The surface this nanobody covers combines a short helix, offering hydrophobic side chains and an aspartate, with the exposed edge of a neighbouring β-strand. It belongs to a ribosome hibernation-promoting factor of the HPF/YfiA family from an unclassified Minwuia, possibly one domain of the full protein. Every structure and effect here is predicted, and none comes from measurement.

Target sequence: MKITIEGKQIDLGDALRQRAEERIVDAVGKYFGDGIDGSITFSRNGQMIQADCAVHIGHDIFLKSQGSDSDAHGAFDLAAERIEKQLRRYKRRLKDHHARQKQDGLANLMAQDYTLASDDNETETDDLETGGADAHPVIIAETTATVPSCTVSDAVMRLDLANQSALMFRNLGNDRLNVVYRRSDGHIGWIDPAKA

Starting nanobody: QVQLVESGGGVVQAGGSLRLSCAASGSLSNVLYMAWYRQAPGNVRRLVAAILVEDGSTNYEDSVRGRFTISRDNAENTVSLQMNSLKPEDTAIYYCNVYKLNYREPIIYSSWGQGTQVTVSS

Predicted starting complex, target first:
């Protein structure tokens, strides 16, 4: 497991670097054996130091946490405790998912896909006599769409292969409905309705 | 930040082969996949081939399936596209791309190379 440790305008000592690496490797090893990679970034936020931890484990699972303290060691300790809590919860959820998958068999989730009329300063071409512009959108098409069960990486790839603007999927990493979408700046937005 | 340097483009006869290479450097943690895109004149940039970091699985645009092969060298952080049986319709600027998760924000960052021209003459 590769751990990257950086300080943004903060000079990190060797002791902190070693302690942080060992703690994250131990935490991941306790629940999952070995991870893929991880990162720890220290930055200043006013008079406080913020530690941002991110851990990548198999099946495109990314866990992240933050900690703040006046001291870098303290900021890291808070972030590490939070990452360990997430590792425990995810391990429990993975066990539950395997049991449900065996029981349910896999069926694709289906959804209704509505196309709404564009509502600018023009009336519709078919002369809807409603007394002028209507504030409520008109549905002009209705189809069904498949909501795949896949990883975030797979969802982004599907979005690009289909040349779509957005894709709803069930995220295998957290078993929640997620959306990935194309931003105007060329990046991909990722909506995950998890609690904050 | 990720920096991408492409190489291997050029002019080739129809039926010929080229190998594109992309060296990735910088912060490579949390990379989701690496890919090649192409843009023909007057068209939008479209995915050609992708390789997922998680399990090394690959996927291809239908028009290149069986002719192109994407591969990745984890030790060198290099992604390559072997292009065989080239056709004039493969003429385009080819771009290397990396998608990377930003754990501070719910944004998947896209990093692009400068592009390399591939021209297939009949």
């Amino acid at each position: 497991m590769k751990i990257t440790i950086e300080g943004k305008q903060i000079d990190l000592g060797d002791a902190l670097r070693q302690r942080a690496e060992e703690r994250i490797v131990d935490a991941v090893g306790k629940y999952f054996g070995d991870g893929i990679d991880g990162s720890i970034t220290f930055s200043r936020n006013g008079q406080m130091i913020q530690a941002d931890c991110a851990v990548h484990i198999g099946h495109d699972i990314f866990l992240k946490s933050q900690g703040s303290d006046s001291d870098a060691h303290g900021a890291f300790d808070l972030a590490a405790e939070r990452i360990e809590k997430q590792l425990r919860r995810y391990k429990r959820r993975l066990k539950d998912h395997h049991a449900r998958q065996k029981q349910d068999g896999l069926a694709n989730l289906m959804a209704q896909d509505y196309t709404l009329a564009s509502d600018d300063n023009e009336t519709e071409t078919d002369d809807l006599e409603t007394g002028g512009a209507d504030a409520h959108p008109v549905i002009i098409a209705e189809t069904t769409a498949t909501v795949p069960s896949c990883t975030v990486s797979d969802a982004v790839m599907r979005l690009d292969l289909a040349n779509q603007s957005a894709l709803m999927f069930r995220n295998l990493g957290n078993d929640r409905l997620n959306v990935v979408y194309r931003r105007s700046d060329g990046h991909i937005g990722w909506i995950d309705p998890a609690k904050a | 930040q990720v920096q991408l340097v492409e190489s291997g483009g050029g002019v080739v006869q129809a039926g010929g082969s080229l190998r594109l290479s992309c060296a990735a450097s910088g912060s490579l943690s949390n990379v989701l996949y690496m890919a090649w895109y192409r843009q023909a004149p007057g068209n939008v940039r479209r995915l050609v081939a992708a390789i997922l970091v998680e399990d090394g699985s690959t996927n291809y645009e239908d028009s290149v399936r069986g002719r192109f092969t994407i591969s990745r060298d984890n030790a060198e952080n290099t992604v390559s596209l072997q292009m065989n049986s080239l056709k004039p319709e493969d003429t385009a600027i080819y771009y290397c791309n990396v998608y990377k998760l930003n754990y501070r924000e719910p944004i998947i960052y896209s990093s692009w190379g400068q592009g390399t021209q591939v021209t297939v003459s009949s």

Numbering is sequential along each chain, without an antibody scheme. The binder's Tyr33, Tyr37 and Tyr99 hydrogen-bond to target Asp160 on the helix, while its Pro106 and Ile108 pair backbones with the strand at target Trp190 and Ile188. Each mutant is compared with the template, the best design so far, and substitutions are always in the binder.

On this prediction, Tyr103 to Asp with Glu105 to Phe would weaken binding. In CDR3, Tyr103 only grazes target Lys64 and Glu105 has no steady partner. The mutant cannot be placed reliably, which such sparse contacts do not explain.

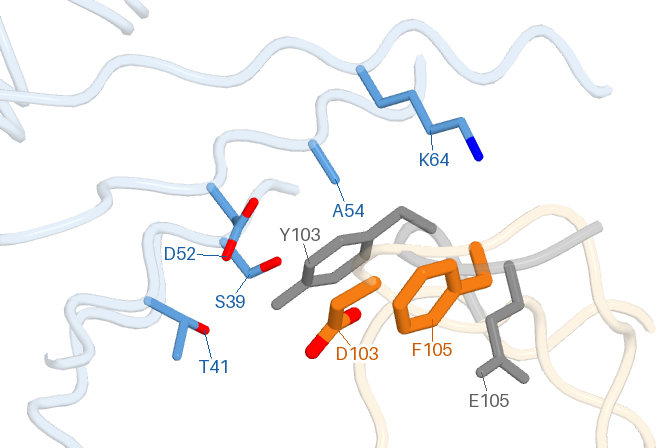
Tyr103 to Asp and Glu105 to Phe, overlaid on the template's pose near target Asp52 and Lys64, with old side chains gray, new ones orange and target residues blue. In every panel, a dashed line is a polar contact in that particular model; the text counts only contacts that most of the models share.

With Ser29 to Phe, Tyr99 to Arg and Pro106 to Arg, predicted affinity rises. In CDR3, Arg99 turns a hydrogen bond with target Asp160 into a salt bridge, despite nearby target Arg182. Arg106 keeps the backbone bond to target Trp190, packs against it and pairs with target Asp192. The pose shifts, and CDR1's Phe29 meets target Asp26. Charge complementarity plausibly helps, and all three enter the template.

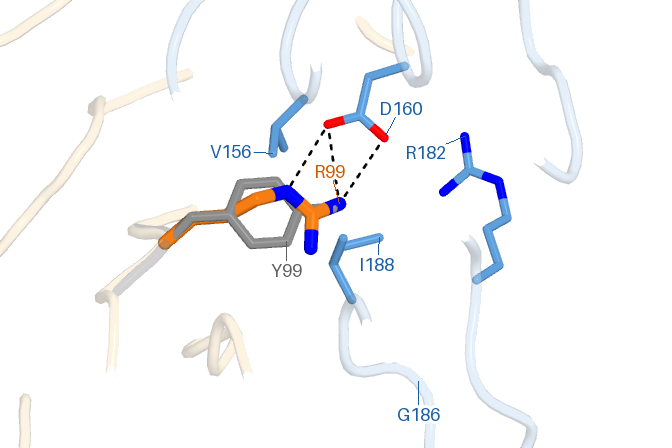
Tyr99 to Arg near target Asp160, Arg182 and Ile188, with the old binder overlaid on the new pose.

Glu54 to Tyr, Tyr103 to Phe and Ser110 to Lys compute as flat for binding. As the pose moves, position 54 in CDR2 trades a salt bridge with target Lys95 for packing on target His59 and Ser153 and a hydrogen bond to target Asp154. Phe103 leaves target Asp34 for Phe62, and position 110 loses its backbone bond to target His187. Gains and losses seem to cancel, and the template stays.

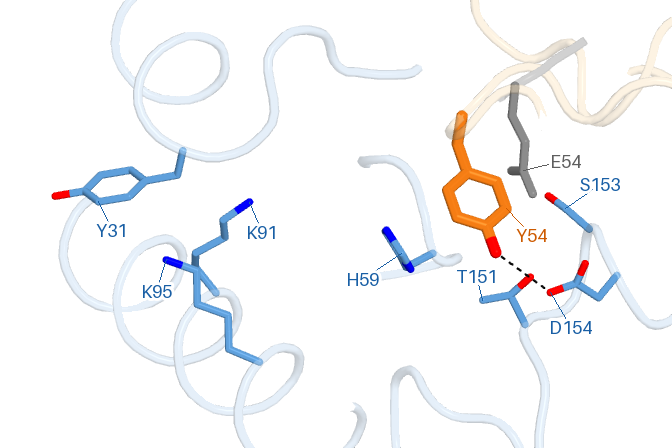
Glu54 to Tyr among target His59, Lys95, Ser153 and Asp154.

Taking Leu101 to Ile and Tyr103 to Pro gives a mutant expected to bind better. Position 101 still packs on target Trp190, while Pro103 exchanges the tyrosine's contacts for target Phe62. The pose shifts, bringing Phe29 onto target Asp37 and breaking CDR2's salt bridges to target Lys95. Proline may stiffen CDR3 usefully, though its share is not isolated. Both are carried forward.

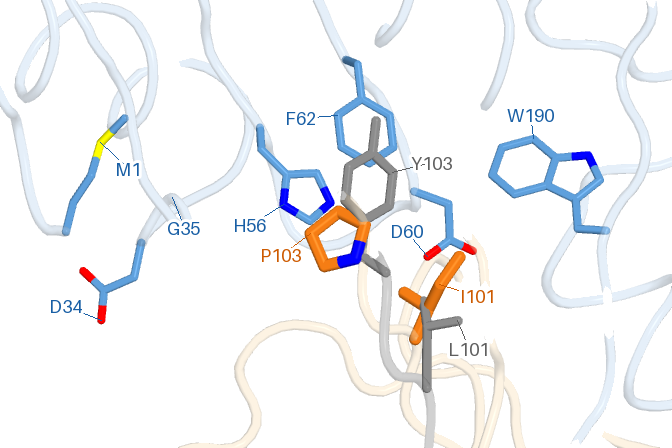
Tyr103 to Pro and Leu101 to Ile near target Phe62 and Trp190.

The mutant with Asn59 to Glu and Ile107 to Glu loses much of its predicted affinity. Asn59 in CDR2 lies against target Met157 and Leu161, but Glu59 reaches only the methionine. Glu107 hydrogen-bonds to target His187 yet leaves target Arg183, and Arg106 loses its backbone pairing. A charge on the hydrophobic helix face and a loosened strand could both contribute.

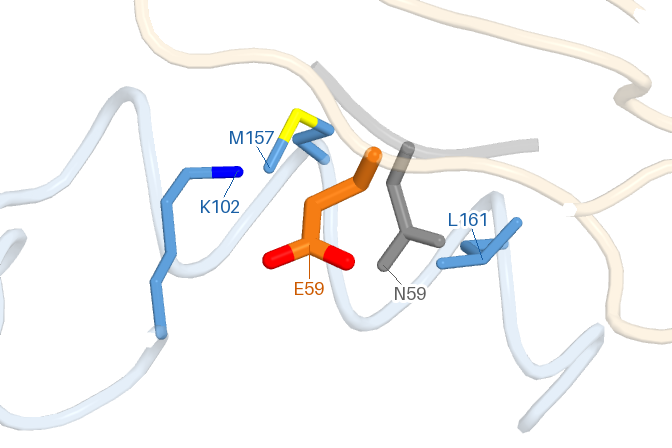
Asn59 to Glu beside target Met157 and Leu161.

Leu32 to Ile with Arg106 to Val would make binding far weaker in the model. CDR1's Leu32 rests on target Ser153, and Arg106 engages target Trp190 and Asp192. No dependable pose emerges, but valine cannot form the arginine's salt bridge, which is one possible cause.

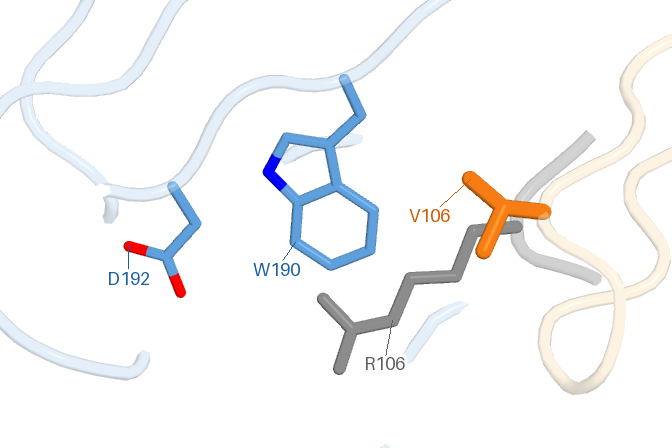
Arg106 to Val beside target Trp190 and Asp192.

For Asn30 to Gly, Arg104 to Glu and Ser110 to Ala, computed affinity goes up. Gly30 makes a backbone hydrogen bond to target Asp37, and neighbouring Phe29 spreads onto target Ala54, Val55 and His56, perhaps helped by glycine's flexibility. Where Arg104 has no steady partner, Glu104 forms a salt bridge with target Lys64. Ala110 restores the backbone bond to target His187. All three join the template.

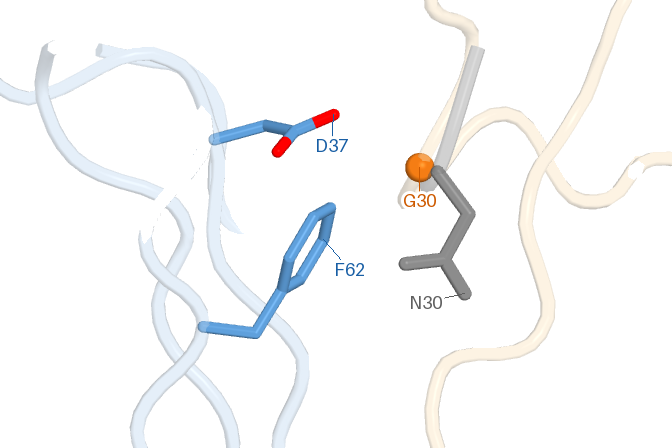
Asn30 to Gly near target Asp37 and Phe62, with the old binder overlaid on the new pose.

Against the template, Leu32 to Ala with Val53 to Ala computes as positive for binding. Ala32 still touches target Ser153, and position 53 only brushes target Ile36 either way. The gains lie elsewhere, as Val31's backbone bonds to target Asp37 and Ile101 reaches target Asp60. Smaller side chains may let the loops settle, and both are kept.

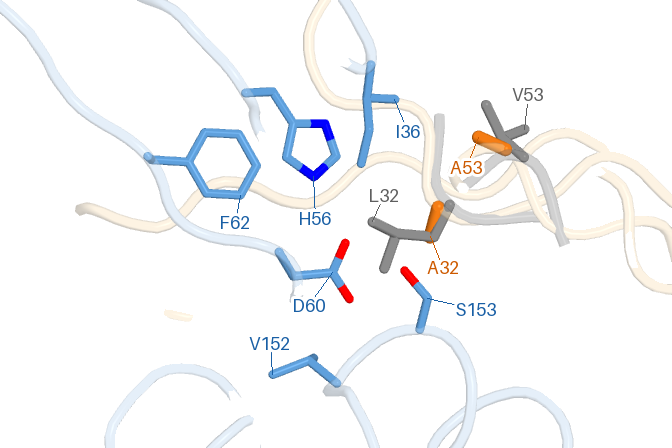
Leu32 to Ala and Val53 to Ala near target Ile36 and Ser153.

With Ala32 to Asn and Tyr33 to Leu, the binder is expected to bind much worse. Asn32 hardly meets target Ser153. Leu33 keeps the tyrosine's packing on target Val156 and Met157 but has no hydroxyl for target Asp160. The pose shifts and Phe29 leaves target Asp37 through Ser39, suggesting that this pair helps position CDR1.

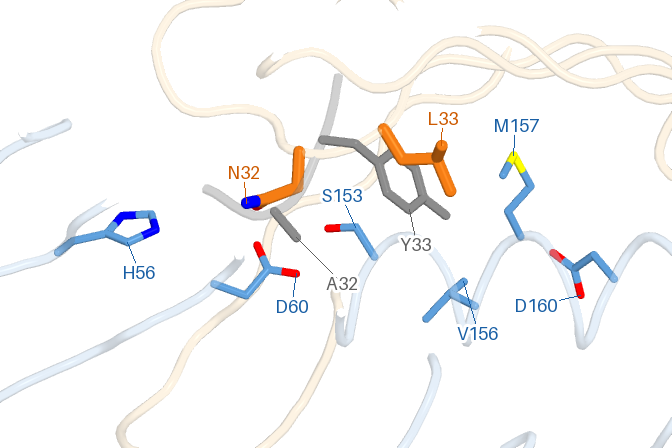
Tyr33 to Leu and Ala32 to Asn near target Ser153, Val156, Met157 and Asp160.

Glu54 to Leu with Asn59 to Leu loses predicted affinity. Leu54 retains packing on target Ile36 and Gly58 and removes a like charge near target Asp60, but gives up the hydrogen bond to target His59's backbone. Leu59 touches the same residues as asparagine. Val31's backbone bond also disappears, so lost polar contacts may outweigh the relieved repulsion.

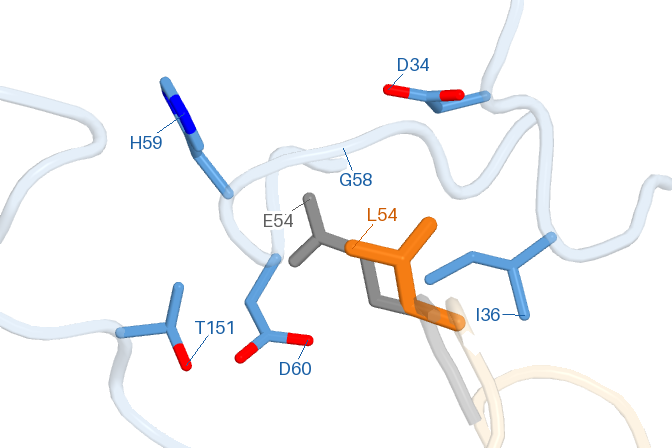
Glu54 to Leu near target Ile36, Gly58, His59 and Asp60.

On this prediction, Pro103 to Glu, Ile107 to Asp and Tyr109 to Ser would weaken binding greatly. Ile107 and Tyr109 both pack on target His187, whereas their short polar replacements hold nothing steadily. Glu103 moves from target Phe62 to Trp190, and the shifted pose strips contacts from Phe29. Uncovering the histidine is a likely cost.

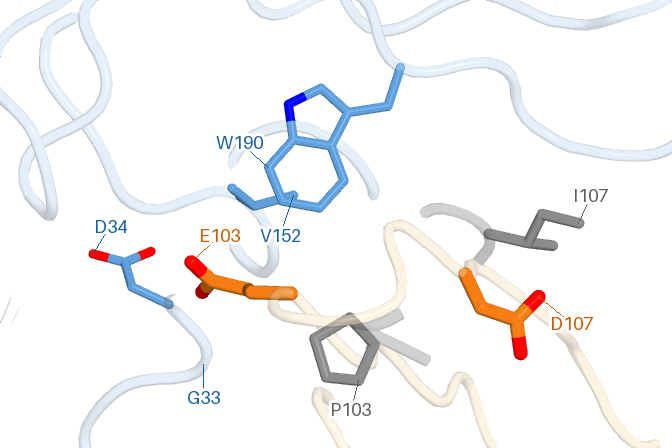
Pro103 to Glu and Ile107 to Asp near target Asp34 and Trp190, with the old binder overlaid on the new pose.

For Leu52 to Val with Arg99 to Phe, modelled affinity falls. Leu52 in CDR2 spans target Ser153, Asp154 and Met157, which valine seems too short to reach. Phe99 preserves packing on target Val156 and Ile188 but forfeits the salt bridge to target Asp160. Either loss could be responsible.

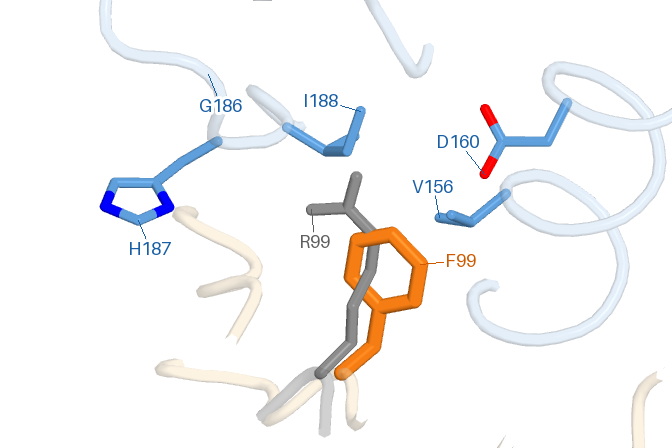
Arg99 to Phe near target Val156, Asp160 and Ile188.

Arg99 to Lys, Ile101 to Leu and Pro103 to Ser compute as strongly negative for binding. Lys99 keeps the salt bridge but loses target Ile188, Leu101 keeps the same partners, and Ser103 adds target Trp190. Val31 and Ile107 each lose a contact. These modest changes do not fully explain the drop, though losing proline's rigidity may matter.

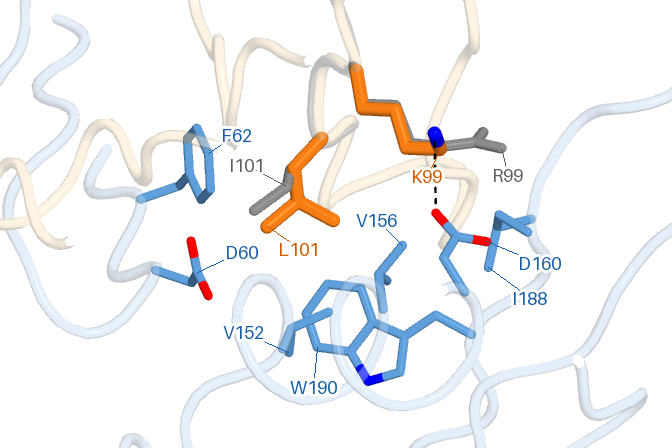
Ile101 to Leu and Arg99 to Lys near target Phe62, Asp160, Ile188 and Trp190.

Changing Asn59 to Ile and Pro103 to Arg gives a mutant expected to bind worse. Ile59 still packs on target Met157 and Leu161. Arg103 keeps target Phe62 and adds packing on Trp190 and a hydrogen bond to Asp60's backbone, while Leu52 slips off target Asp154. The contacts offer no clear explanation.

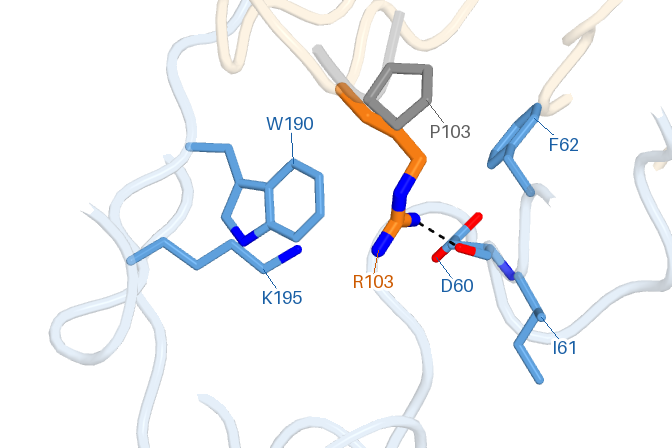
Pro103 to Arg near target Asp60, Phe62 and Trp190.

The mutant with Phe29 to Leu, Tyr33 to Gly and Ile107 to Thr loses predicted affinity sharply. Phenylalanine lies broadly across the target's sheet, but leucine reaches only Asp37 and Gly38 there. Gly33 abandons the helix, and Thr107 merely skims target His187. Each removes packing, so the costs probably accumulate.

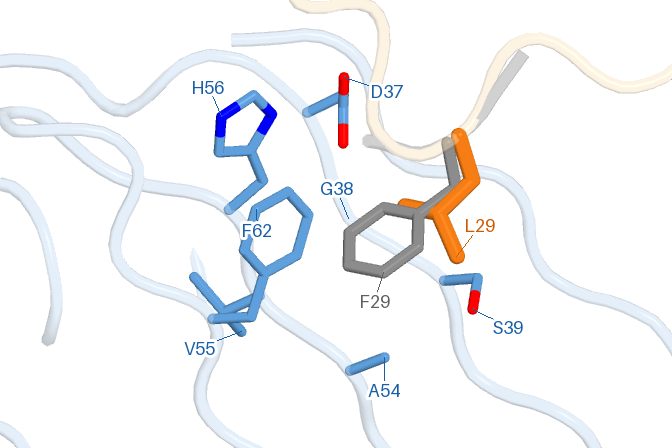
Phe29 to Leu against target Asp37, Gly38, His56 and Phe62.

Glu54 to Asn with Ile108 to Trp would, as modelled, make binding far weaker. Asn54 hydrogen-bonds to target Thr151 instead of His59. Trp108 keeps the backbone pairing and contacts with target Val152, Val156 and Ile188, but exchanges target Trp190 for Phe62. Ile101 and Arg106 also lose packing, suggesting that the large ring displaces its neighbours.

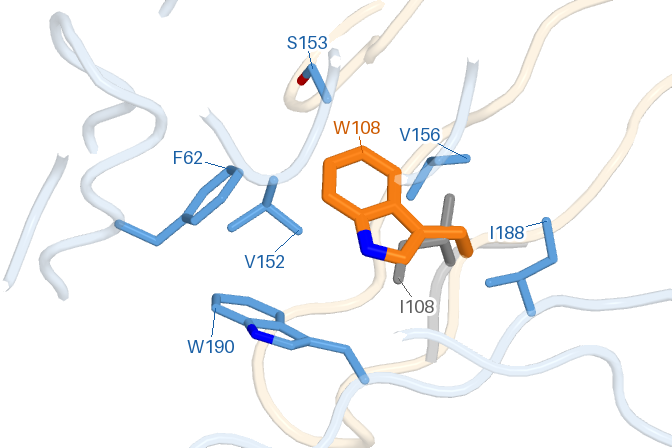
Ile108 to Trp among target Phe62, Val152, Val156, Ile188 and Trp190.

With Tyr33 to Glu, Pro103 to Val and Ile107 to Asp, predicted affinity falls steeply. The template uses these positions to hold the helix, target Phe62 and target His187, and the mutant finds no reliable pose. Glu33 would plausibly repel target Asp160.

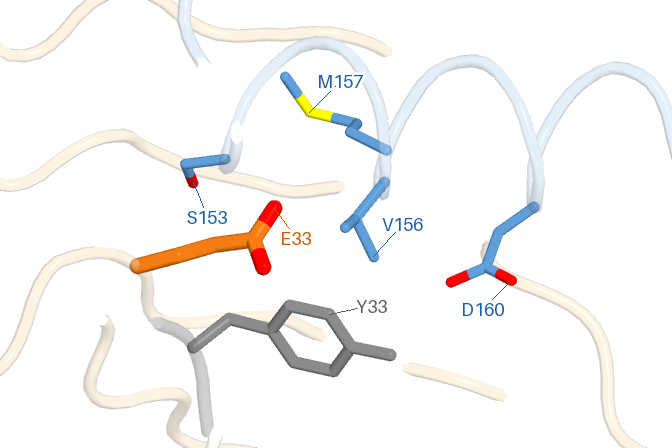
Tyr33 to Glu near target Val156, Met157 and Asp160.

Tyr33 to Arg with Ile107 to Tyr computes as heavily negative for binding, again without a trustworthy pose. Arginine could in principle pair with target Asp160, but may not reproduce tyrosine's combined packing and hydrogen bond. Tyr107 might also fit poorly against target His187.

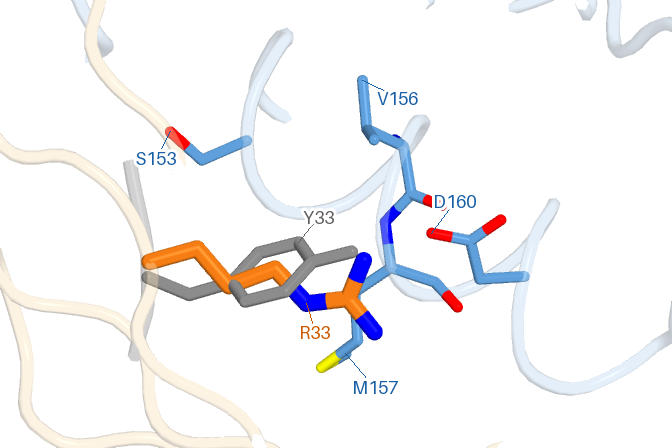
Tyr33 to Arg, overlaid on the template's pose near target Val156, Met157 and Asp160.

The best design is the template that takes in Leu32 to Ala and Val53 to Ala. It is predicted to bind far better than the starting nanobody, with a confidently modelled interface.

Final nanobody: QVQLVESGGGVVQAGGSLRLSCAASGSLFGVAYMAWYRQAPGNVRRLVAAILAEDGSTNYEDSVRGRFTISRDNAENTVSLQMNSLKPEDTAIYYCNVRKINPEERIIYASWGQGTQVTVSS

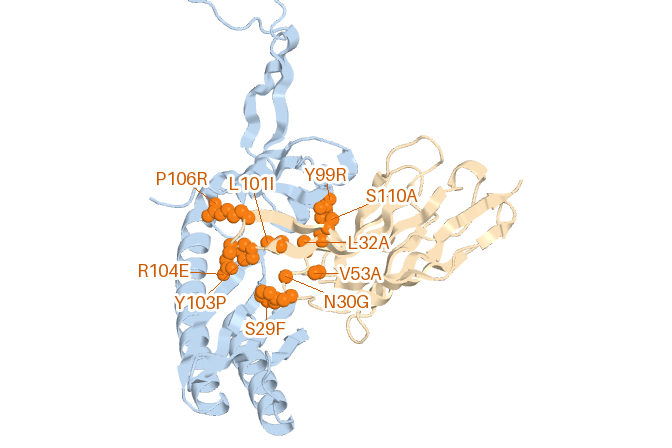
The final complex, with the target pale blue, the binder pale orange and side chains that differ from the start as orange spheres.

The predictions favor a binder that holds the helix, the strand edge and the adjoining sheet together, although no substitution is tested alone. At the helix, they favor Tyr33, Tyr37 and Arg99 around target Asp160, with Leu52 and Asn59 covering target Met157. Along the strand, they favor backbone pairing through Arg106 and Ile108, an aliphatic side chain of moderate size at 108, and Ile107 and Tyr109 on target His187. On the sheet, they favor a broad aromatic at 29, small residues at 30 and 32, Ile101 and Pro103 against target Phe62, and an acid at 104 facing target Lys64. Glu54 supplies a hydrogen bond to the target's His59 loop.

The predictions argue against replacing Tyr33 or Ile107, since every mutant that does so fares far worse. They also discourage shortening Phe29 or Leu52, enlarging Ile108, giving up Pro103 or either CDR3 arginine, and placing acids beside target Asp160 or on the helix's hydrophobic face.